Side-chain changes in an antibody Fv against a Sphingobium TusA family protein

The target is a sulfurtransferase TusA family protein from Sphingobium.

Target sequence: MTPRKSAEASPLTVDTRGMRCPWPVLRAARAMRESDHVVLLADDPIALKDVPDMARARGWQCNLAQDEVTATFTLKK

Starting Fv, numbered sequentially along each chain: VH: EVQLQQSGTVLARPGASVKMSCKASGYDFEDYAIHWVKQRPGQGLEWIGTIIPELGKTSYNQKFKGKAKLTAVTSASTAYMEVSSLTNEDSAVYYCTRETEDDSGYLLYWGQGTSVTVSS VL: DVLMTQTPLSLPVSLGDQASISCRSSQSLLLSNGNISLEWYLQKPGQSPKLLIYKGSILFSGVPDRFSGSGSGTDFTLKISRVEAEDLGVYYCFQNMYPYTFGGGTKLEIK

Predicted starting complex, target first:
């Protein structure tokens, strides 16, 4: 029996603040190959378009929360 | 070692198209972007566009939209650029390049360049 | 799009001189986290460009410390404290906020 709660309740956090296109999507895509649940931090304005587009193309759930500067994307398979 | 090997010199006539290649080795092709840069003889560098091969996502300098088309074949670790409706202004060396492994630079690894000469 | 203007277009020097190259952007390259989205490249004759400086002032690995980058906002400077023969070539500033743009280049050459 695999331990499901502790592994699945702890998302992989990827912080790409200070990075510009293409880094946020590259780092997020790499992390999603290793995890079903990724939280991506980004402050590049184009990530607001690029990250949801990537998620849509891959069939991932994508929830966005943002303040004035930082966008936080929650990506789930 | 990271290497980007570009296809050979092209002589072309005005109005034709050319498709050039950039074969990558020494890294996981799906983990990085490929950027394309133009340099006319004795002139500066211009960014043409970027492809993220894993996603098939392309981004273009507005000057080159409709002029250049970027594609990639991930199973062959190869990126391509097609330049269409050739004029003398398209005679240049075309480079493919890849960013650093971290965020310390955008254009670290460079191909040797593909020279395109458009003549009537 | 961000316009990048380099001056001078040509910079003749003697070996051992100091050299200073200016790059000006039409928009601020200072990001909200304090990072600067500016890089410097050197293209030697017959070669592909090489990364010298990223984030405005940080030397890429293996670049000699006679090179320095400074500035913020819209005005940036690359300095070489003592020019050596291997430093000759064309210097480009580059901004990495999409869409990416280069400066027009500055040719460092012997008087």
């Amino acid at each position: 029996m695999t331990p499901r709660k502790s592994a699945e309740a702890s998302p992989l956090t990827v912080d790409t603040r200070g990075m510009r296109c293409p880094w946020p999507v590259l780092r997020a895509a790499r992390a999603m190959r290793e995890s079903d649940h990724v939280v991506l931090l980004a402050d590049d304005p184009i990530a607001l378009k690029d990250v949801p587009d990537m998620a849509r193309a891959r069939g991932w759930q994508c929830n966005l929360a943002q303040d004035e500067v930082t966008a936080t994307f929650t990506l789930k398979k | 070692e990271v290497q980007l090997q570009q296809s050979g010199t092209v002589l072309a006539r005005p109005g034709a198209s050319v498709k050039m290649s950039c074969k990558a080795s020494g890294y996981d092709f799906e983990d990085y972007a490929i950027h394309w840069v133009k340099q006319r003889p004795g002139q500066g560098l211009e960014w043409i566009g970027t492809i993220i091969p894993e996603l098939g996502k392309t981004s273009y300098n507005q000057k080159f939209k409709g002029k250049a088309k970027l594609t990639a074949v991930t199973s062959a670790s190869t990126a391509y650029m097609e330049v269409s409706s050739l004029t003398n202004e398209d005679s240049a060396v075309y480079y493919c390049t890849r960013e650093t492994e971290d965020d310390s630079g955008y254009l670290l690894y460079w191909g040797q360049g593909t020279s395109v000469t458009v003549s009537s | 799009d961000v316009l990048m203007t380099q001056t001078p277009l040509s910079l003749p020097v003697s070996l051992g001189d100091q050299a200073s190259i200016s790059c000006r952007s039409s928009q601020s390259l200072l990001l909200s986290n304090g990072n600067i989205s500016l890089e410097w490249y050197l293209q030697k004759p017959g070669q592909s460009p090489k990364l010298l400086i990223y984030k405005g002032s940080i030397l890429f690995s293996g670049v000699p410390d006679r090179f320095s980058g400074s500035g913020s906002g819209t005005d940036f400077t690359l300095k070489i404290s003592r020019v050596e023969a291997e430093d000759l070539g064309v210097y480009y500033c580059f901004q990495n906020m999409y869409p990416y743009t280069f400066g027009g280049g500055t040719k460092l050459e012997i008087k």

All structures and binding effects here were computed rather than observed.

The first variant was VH D28I + A33T + E99Y + G105Y, and its predicted binding outlook was positive. In CDR-H3, G105 had only grazed target W23, whereas Y105 lay against target R20 and W23 and hydrogen-bonded to the R20 backbone. Y99 kept the glutamate's contact with W23 and added target P22. In CDR-H1, T33 stayed on P22 and I28 just reached target R33. Covering exposed proline and tryptophan rings with aromatic side chains plausibly outweighed the loss of hydrogen bonds from VH Y106 and VL Y100 to the target C21 backbone, though no single change can take the credit. This became the incumbent.

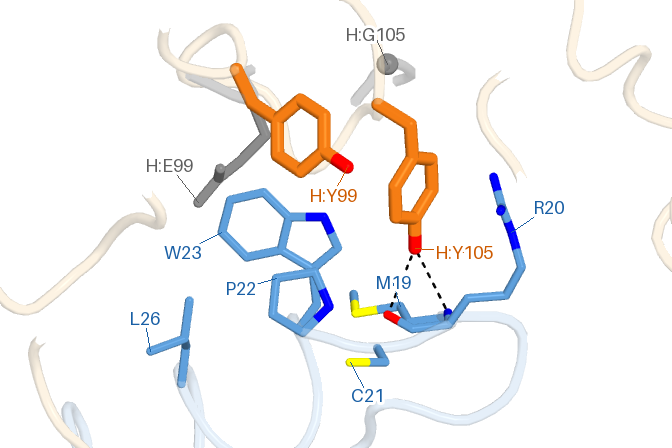
VH G105Y and E99Y near target R20, P22 and W23, with old side chains in gray, new ones in orange and target residues in blue. The close-ups each come from a single predicted structure, whose polar contacts are dashed; the discussion ignores those that don't recur across predictions.

Following VH I28T + D103N, the complex was predicted to be about equally stable. T28 brushed target R33 as the isoleucine had, N103 settled more closely against target M19, and neighbouring VH D102 formed salt bridges with target R27 and R30. These extra contacts brought no clear gain, so the incumbent stayed.

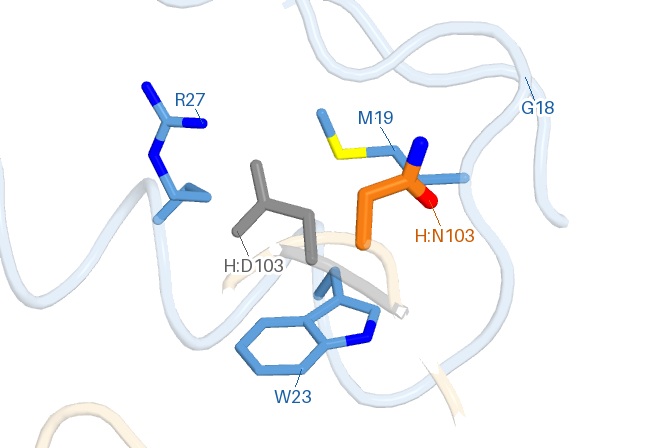
VH D103N with target M19, W23 and R27.

The VH E54L + E101D variant was predicted to bind more tightly than the incumbent. In CDR-H2, E54 had touched target A29 and paired with target R33 and R58. Leucine gave up those salt bridges and nestled among target V25, L26, A29 and M54, a hydrophobic patch on the helices. Meanwhile D101 in CDR-H3 paired with target R30, where the glutamate had made no lasting contact. Burying a greasy patch can be worth more than salt bridges that compete with water, which may explain the result. Both changes were carried forward.

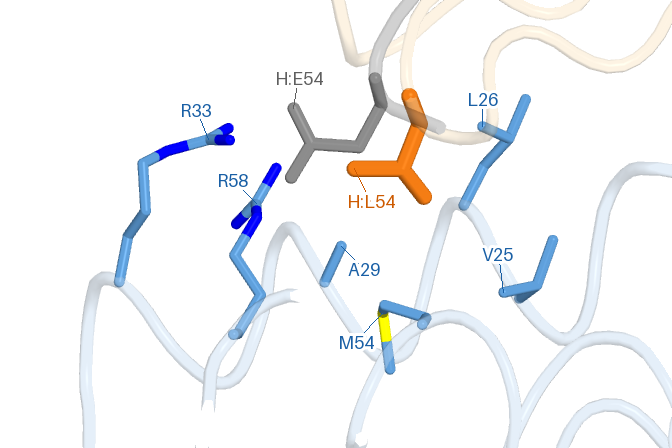
VH E54L among target V25, L26, A29, R33, M54 and R58.

With VL S37Y + M97V, the Fv was predicted to be on par with the incumbent. Y37 in CDR-L1 reached target R20, which serine had not, while V97 in CDR-L3 lost the methionine's faint contact with the same arginine. The effects may have cancelled or both been small, and neither change was kept.

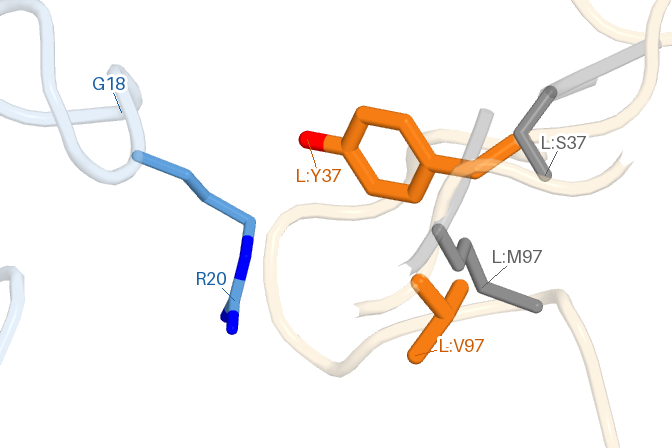
VL S37Y and M97V with target G18 and R20.

On the prediction for VH D31W + D101E, binding would be much weaker. D31 had formed a salt bridge with target R33; tryptophan instead leaned on target R30 and made a backbone hydrogen bond to it. E101 lost the aspartate's pairing with R30, and VH L54 slipped off target V25. A bulky ring seemed a poor substitute for charge pairing on this arginine-rich helix, although the two changes cannot be separated.

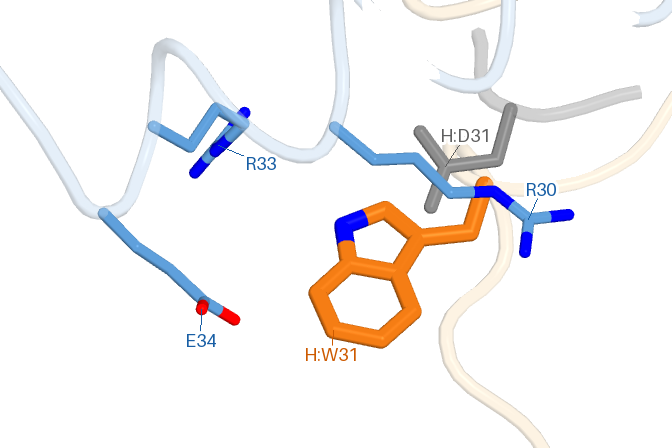
VH D31W with target R30, R33 and E34.

For VH E30T + K57R + D102R + VL M97L, the predicted outlook was negative. R57 preserved the lysine's salt bridge to target D50, and T30 and L97 remained marginal contacts. The previously unengaged position 102 now reached target M19 and the G18 backbone, but VH Y99 came off target W23, VH D103 left M19, and VH Y105 lost its hydrogen bond to target R20. The new arginine may have disturbed CDR-H3, and the added positive charge probably did not suit such a basic surface.

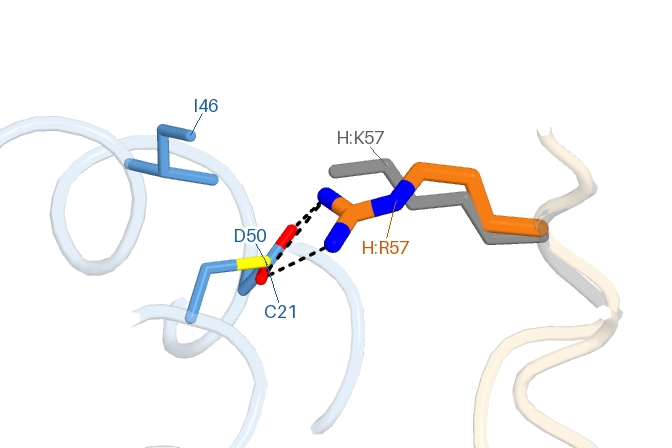
VH K57R with target C21, I46 and D50.

After VH L54V + D101G, the modelled complex was less stable. Valine kept target A29 and made a backbone hydrogen bond to target R58, but no longer covered target V25, L26 or M54. Glycine gave up the salt bridge to target R30. Valine is shorter than leucine, so the likely lesson was that this patch needs reach as well as hydrophobicity.

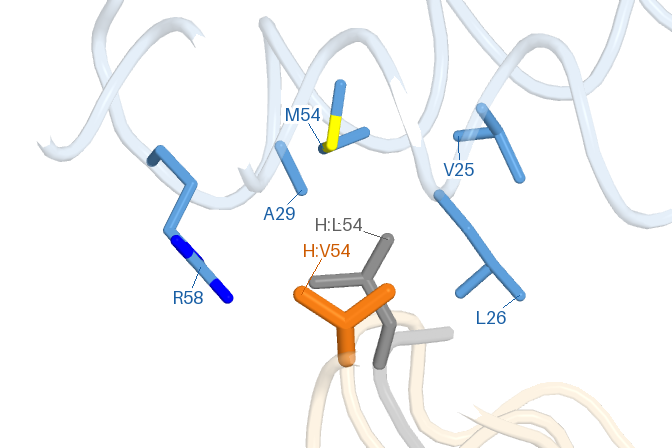
VH L54V with target V25, L26, A29, M54 and R58.

The VH Y32V + I52L variant was expected to bind far less tightly than the incumbent. Y32 in CDR-H1 had rested against target W23, which valine only skimmed. L52 in CDR-H2 kept target P22 and added L26, but VH L55 lost target V25 and VH Y105 lost its hold on target R20. With losses in other loops too, the changes may have altered how the whole site sat around W23.

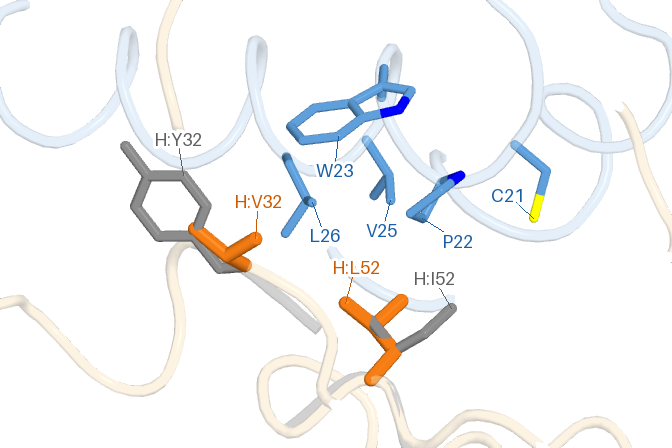
VH I52L and Y32V with target P22, W23, V25 and L26.

VH Y32I + D102T made for a poorer predicted binder. Isoleucine did maintain contact with target W23, and T102 grazed target R27 where aspartate had held nothing. Yet VH Y105 again let go of target R20, and VH D103 left target M19. Since both replacements of Y32 came with that loss at Y105, its ring may help support the CDR-H3 arrangement.

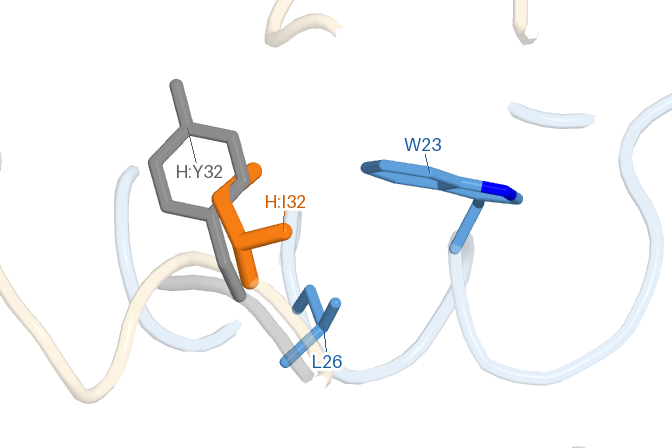
VH Y32I beside target W23 and L26.

By prediction, VH D31N + T33K would make binding much weaker. D31 had paired with target R33 and T33 had sat against target P22. The variant could not be placed reliably on the target, so its contacts offered no explanation. Removing an acid and putting a long cation beside the proline are both chemically plausible causes.

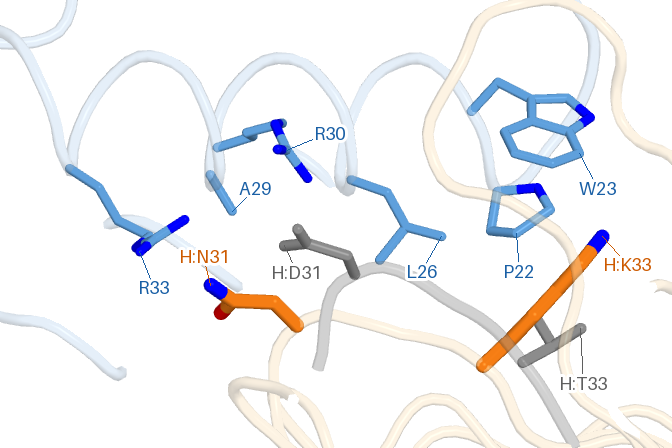
VH D31N and T33K with target P22, W23, R30 and R33.

The computed outlook for VH I28Y + L55G + Y105L + VL L31I was negative. Y28 kept the contact with target R33, and I31 lost only a faint touch on target R20. Glycine, however, abandoned target V25, D50 and M54, all previously covered by L55 in CDR-H2, and VH L54 also left V25. L105 retained target W23 but neither lay against R20 nor hydrogen-bonded to its backbone. The smaller side chains at VH 55 and 105 were the likeliest culprits.

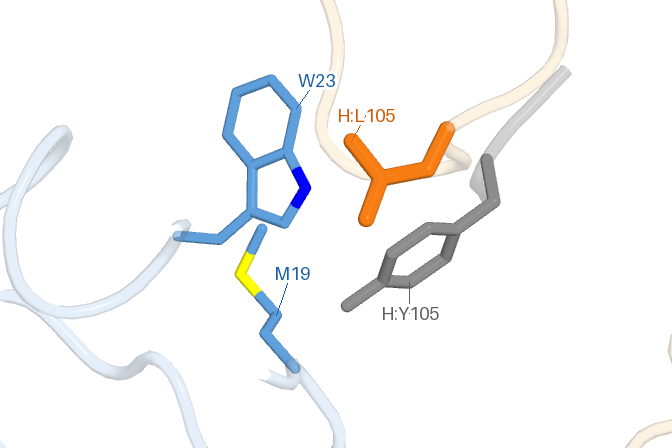
VH Y105L with target M19 and W23, the old binder laid onto the new pose.

With VH L54P + Y99R, the complex was predicted to lose stability. Proline retained target L26 and A29 but not V25 or M54, and VH L55 also came off V25. Arginine failed to engage target W23, where the tyrosine had been. Both changes left nonpolar surface less well covered, which probably accounted for the decline.

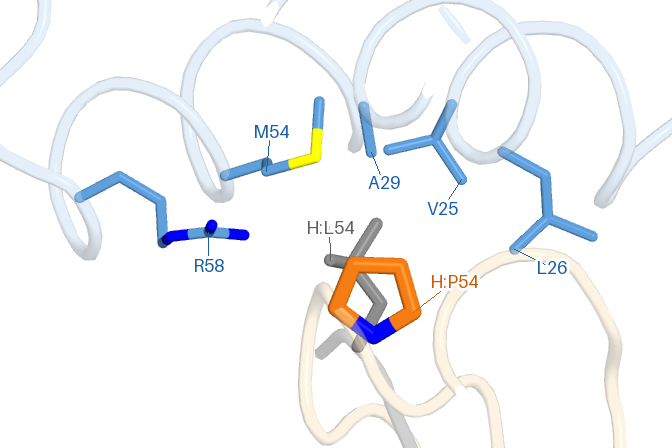
VH L54P with target V25, L26, A29, M54 and R58.

The variant carrying VH D102N + VL L31D + S37Y + M97L was predicted to bind about as tightly as the incumbent. Position 102 stayed clear of the target. Around target R20, Y37 added a contact, D31 dropped a faint one and L97 kept another, while VH D103 lost target M19. These positions appeared peripheral, and the incumbent was unchanged.

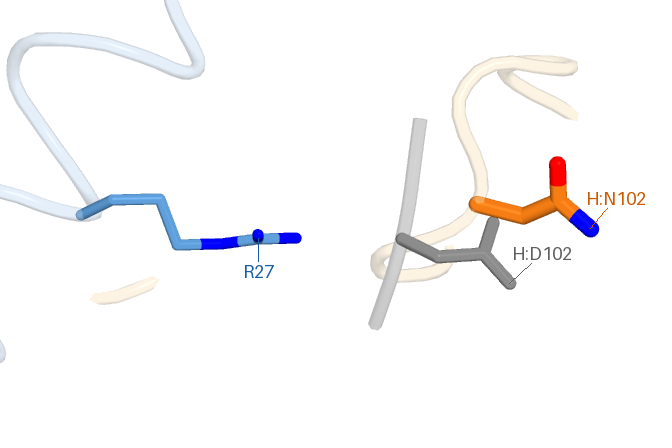
VH D102N and target R27.

With VH D31Y + Y99L, the Fv was likely a poorer binder in the model. Y31 lay along target R30 and R33, replacing the salt bridge to R33 with a hydrogen bond. L99 touched target P22 as well as W23, and VH S104 gained a backbone hydrogen bond to W23, but VH I28 left R33 and VH D101 lost target R30. As the leucine looked well accommodated, suspicion fell more on losing the acid at 31.

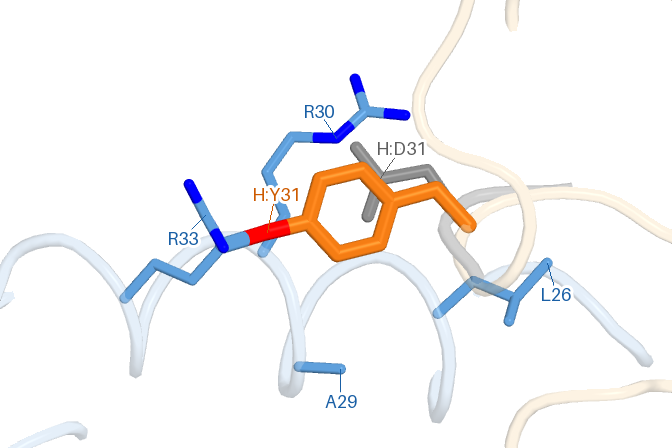
VH D31Y with target L26, A29, R30 and R33.

On the prediction for VH Y99I + VL L31D, binding would be stronger. In the incumbent, Y99 had rested on target W23; isoleucine fitted against both P22 and W23, and VH S104 gained the backbone hydrogen bond to W23. VL D31 made no lasting contact and had already appeared in a neutral variant, so I99 was the more probable source of the gain, though it was not tested alone. The salt bridge from VH D101 to target R30 disappeared, suggesting it was dispensable. This became the incumbent.

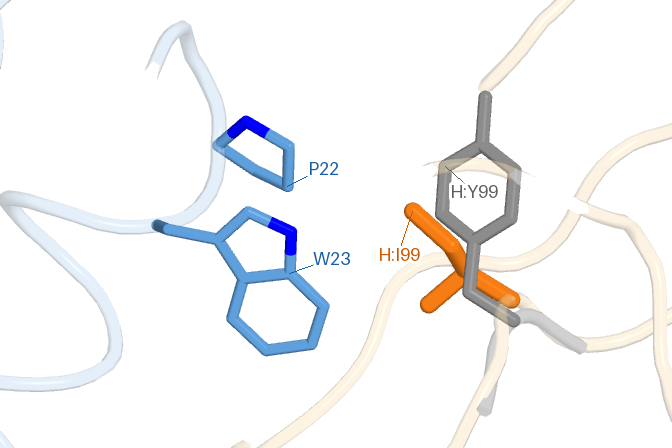
VH Y99I against target P22 and W23.

For VH L54E + VL N96D, the predicted outlook was negative. E54 recovered its salt bridges to target R33 and R58 but surrendered target V25, L26 and M54, while VH I28 lost R33 and VH E30 lost its own pairing with R58. In CDR-L3, D96 turned the asparagine's side-chain hydrogen bond with target R20 into a salt bridge and kept the backbone bond. Again, charge pairing did not seem to compensate for uncovering the hydrophobic patch.

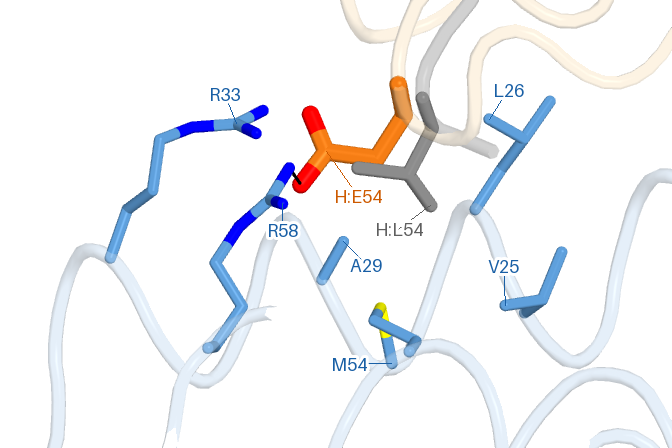
VH L54E with target V25, L26, A29, R33, M54 and R58.

Following VH D31E + D102N + Y105F + VL N33Q, the computed complex was far less stable. E31 kept the pairing with target R33 and added R30, and N102 just reached target W23 and R27. F105, though, lost all the tyrosine's contacts with target R20, P22 and W23, and VH Y32 also left W23. Q33 in CDR-L1 still touched target G18 but no longer hydrogen-bonded to its backbone. Phenylalanine lacks the hydroxyl that probably anchored the ring, but the other changes may have contributed.

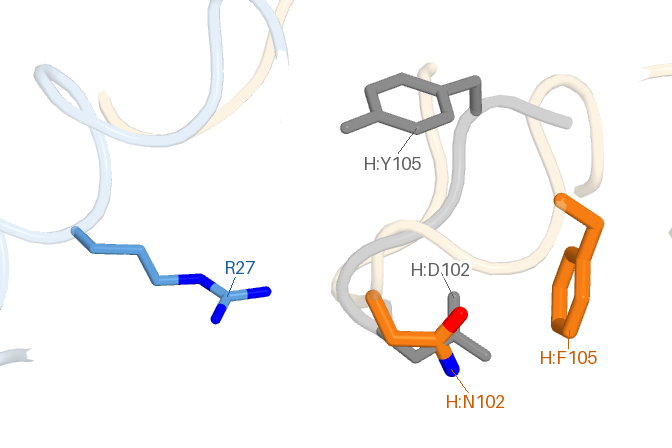
VH Y105F and D102N with target R27, the old binder laid onto the new pose.

The VH I28L + K57Y + S104G + Y105N variant was predicted to bind far less tightly than the incumbent. L28 and G104 preserved their contacts with target R33 and W23, respectively. Y57 exchanged the salt bridge to target D50 for contact with D50 and D53 and hydrogen bonds to target K49 and D53. N105 bonded to the target C21 backbone but no longer covered R20, P22 or W23. A small polar residue apparently could not replace the ring, and the lost charge pair may have added to the cost.

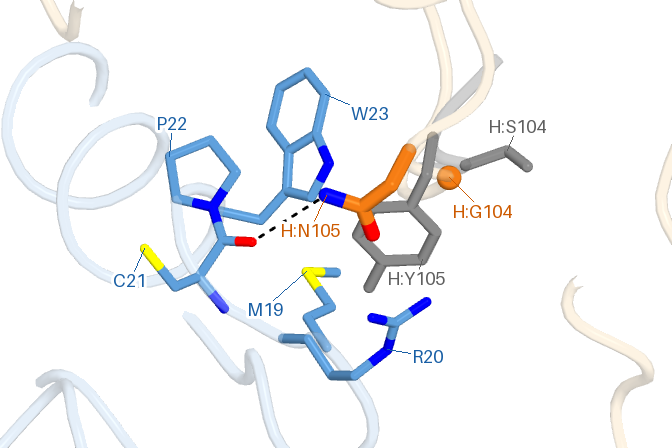
VH Y105N and S104G with target M19, R20, C21, P22 and W23.

The best design overall carried VH D28I + A33T + E54L + E99I + E101D + G105Y + VL L31D. It was predicted to bind far better than the starting Fv, with a confidently modelled interface.

Final sequence: VH: EVQLQQSGTVLARPGASVKMSCKASGYIFEDYTIHWVKQRPGQGLEWIGTIIPLLGKTSYNQKFKGKAKLTAVTSASTAYMEVSSLTNEDSAVYYCTRITDDDSYYLLYWGQGTSVTVSS VL: DVLMTQTPLSLPVSLGDQASISCRSSQSLLDSNGNISLEWYLQKPGQSPKLLIYKGSILFSGVPDRFSGSGSGTDFTLKISRVEAEDLGVYYCFQNMYPYTFGGGTKLEIK

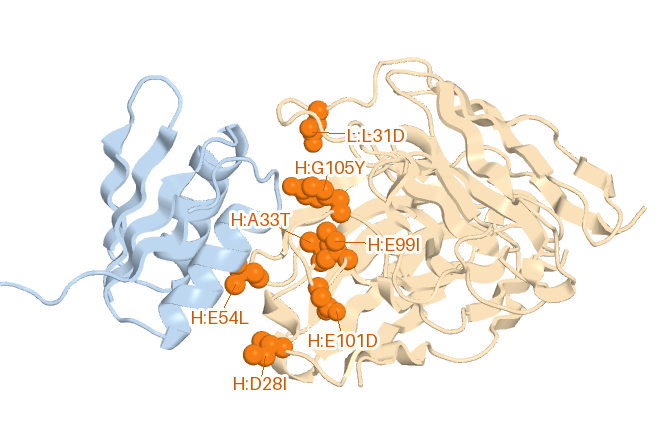
The whole final complex, with the target in pale blue, the binder in pale orange and side chains that differ from the start as orange spheres.

The predictions favor a binder that covers two nonpolar areas of this target. Around target P22 and W23, they favor isoleucine at VH 99, tyrosine at VH 32, compact T33 and I52 in VH, and tyrosine at VH 105, which supplies both a ring and a hydrogen bond to the target R20 backbone. Over target V25, L26, A29 and M54, they favor leucines at VH 54 and 55. Around the edges, the preferred design paired VH D31 with target R33, VH E30 with R58, VH D103 with R27 and VH K57 with D50, while VL N33 and N96 hydrogen-bonded to target G18 and R20.

Because every variant combined changes, the warnings rest on recurring patterns and modelled contacts. The predictions argue against shortening VH 54 or 55, making VH 54 acidic, putting cations at VH 33 or 99, and replacing VH D31, Y32 or Y105. Extra salt bridges or light-chain contacts offered no clear predicted benefit, so the nonpolar areas deserve to be filled first.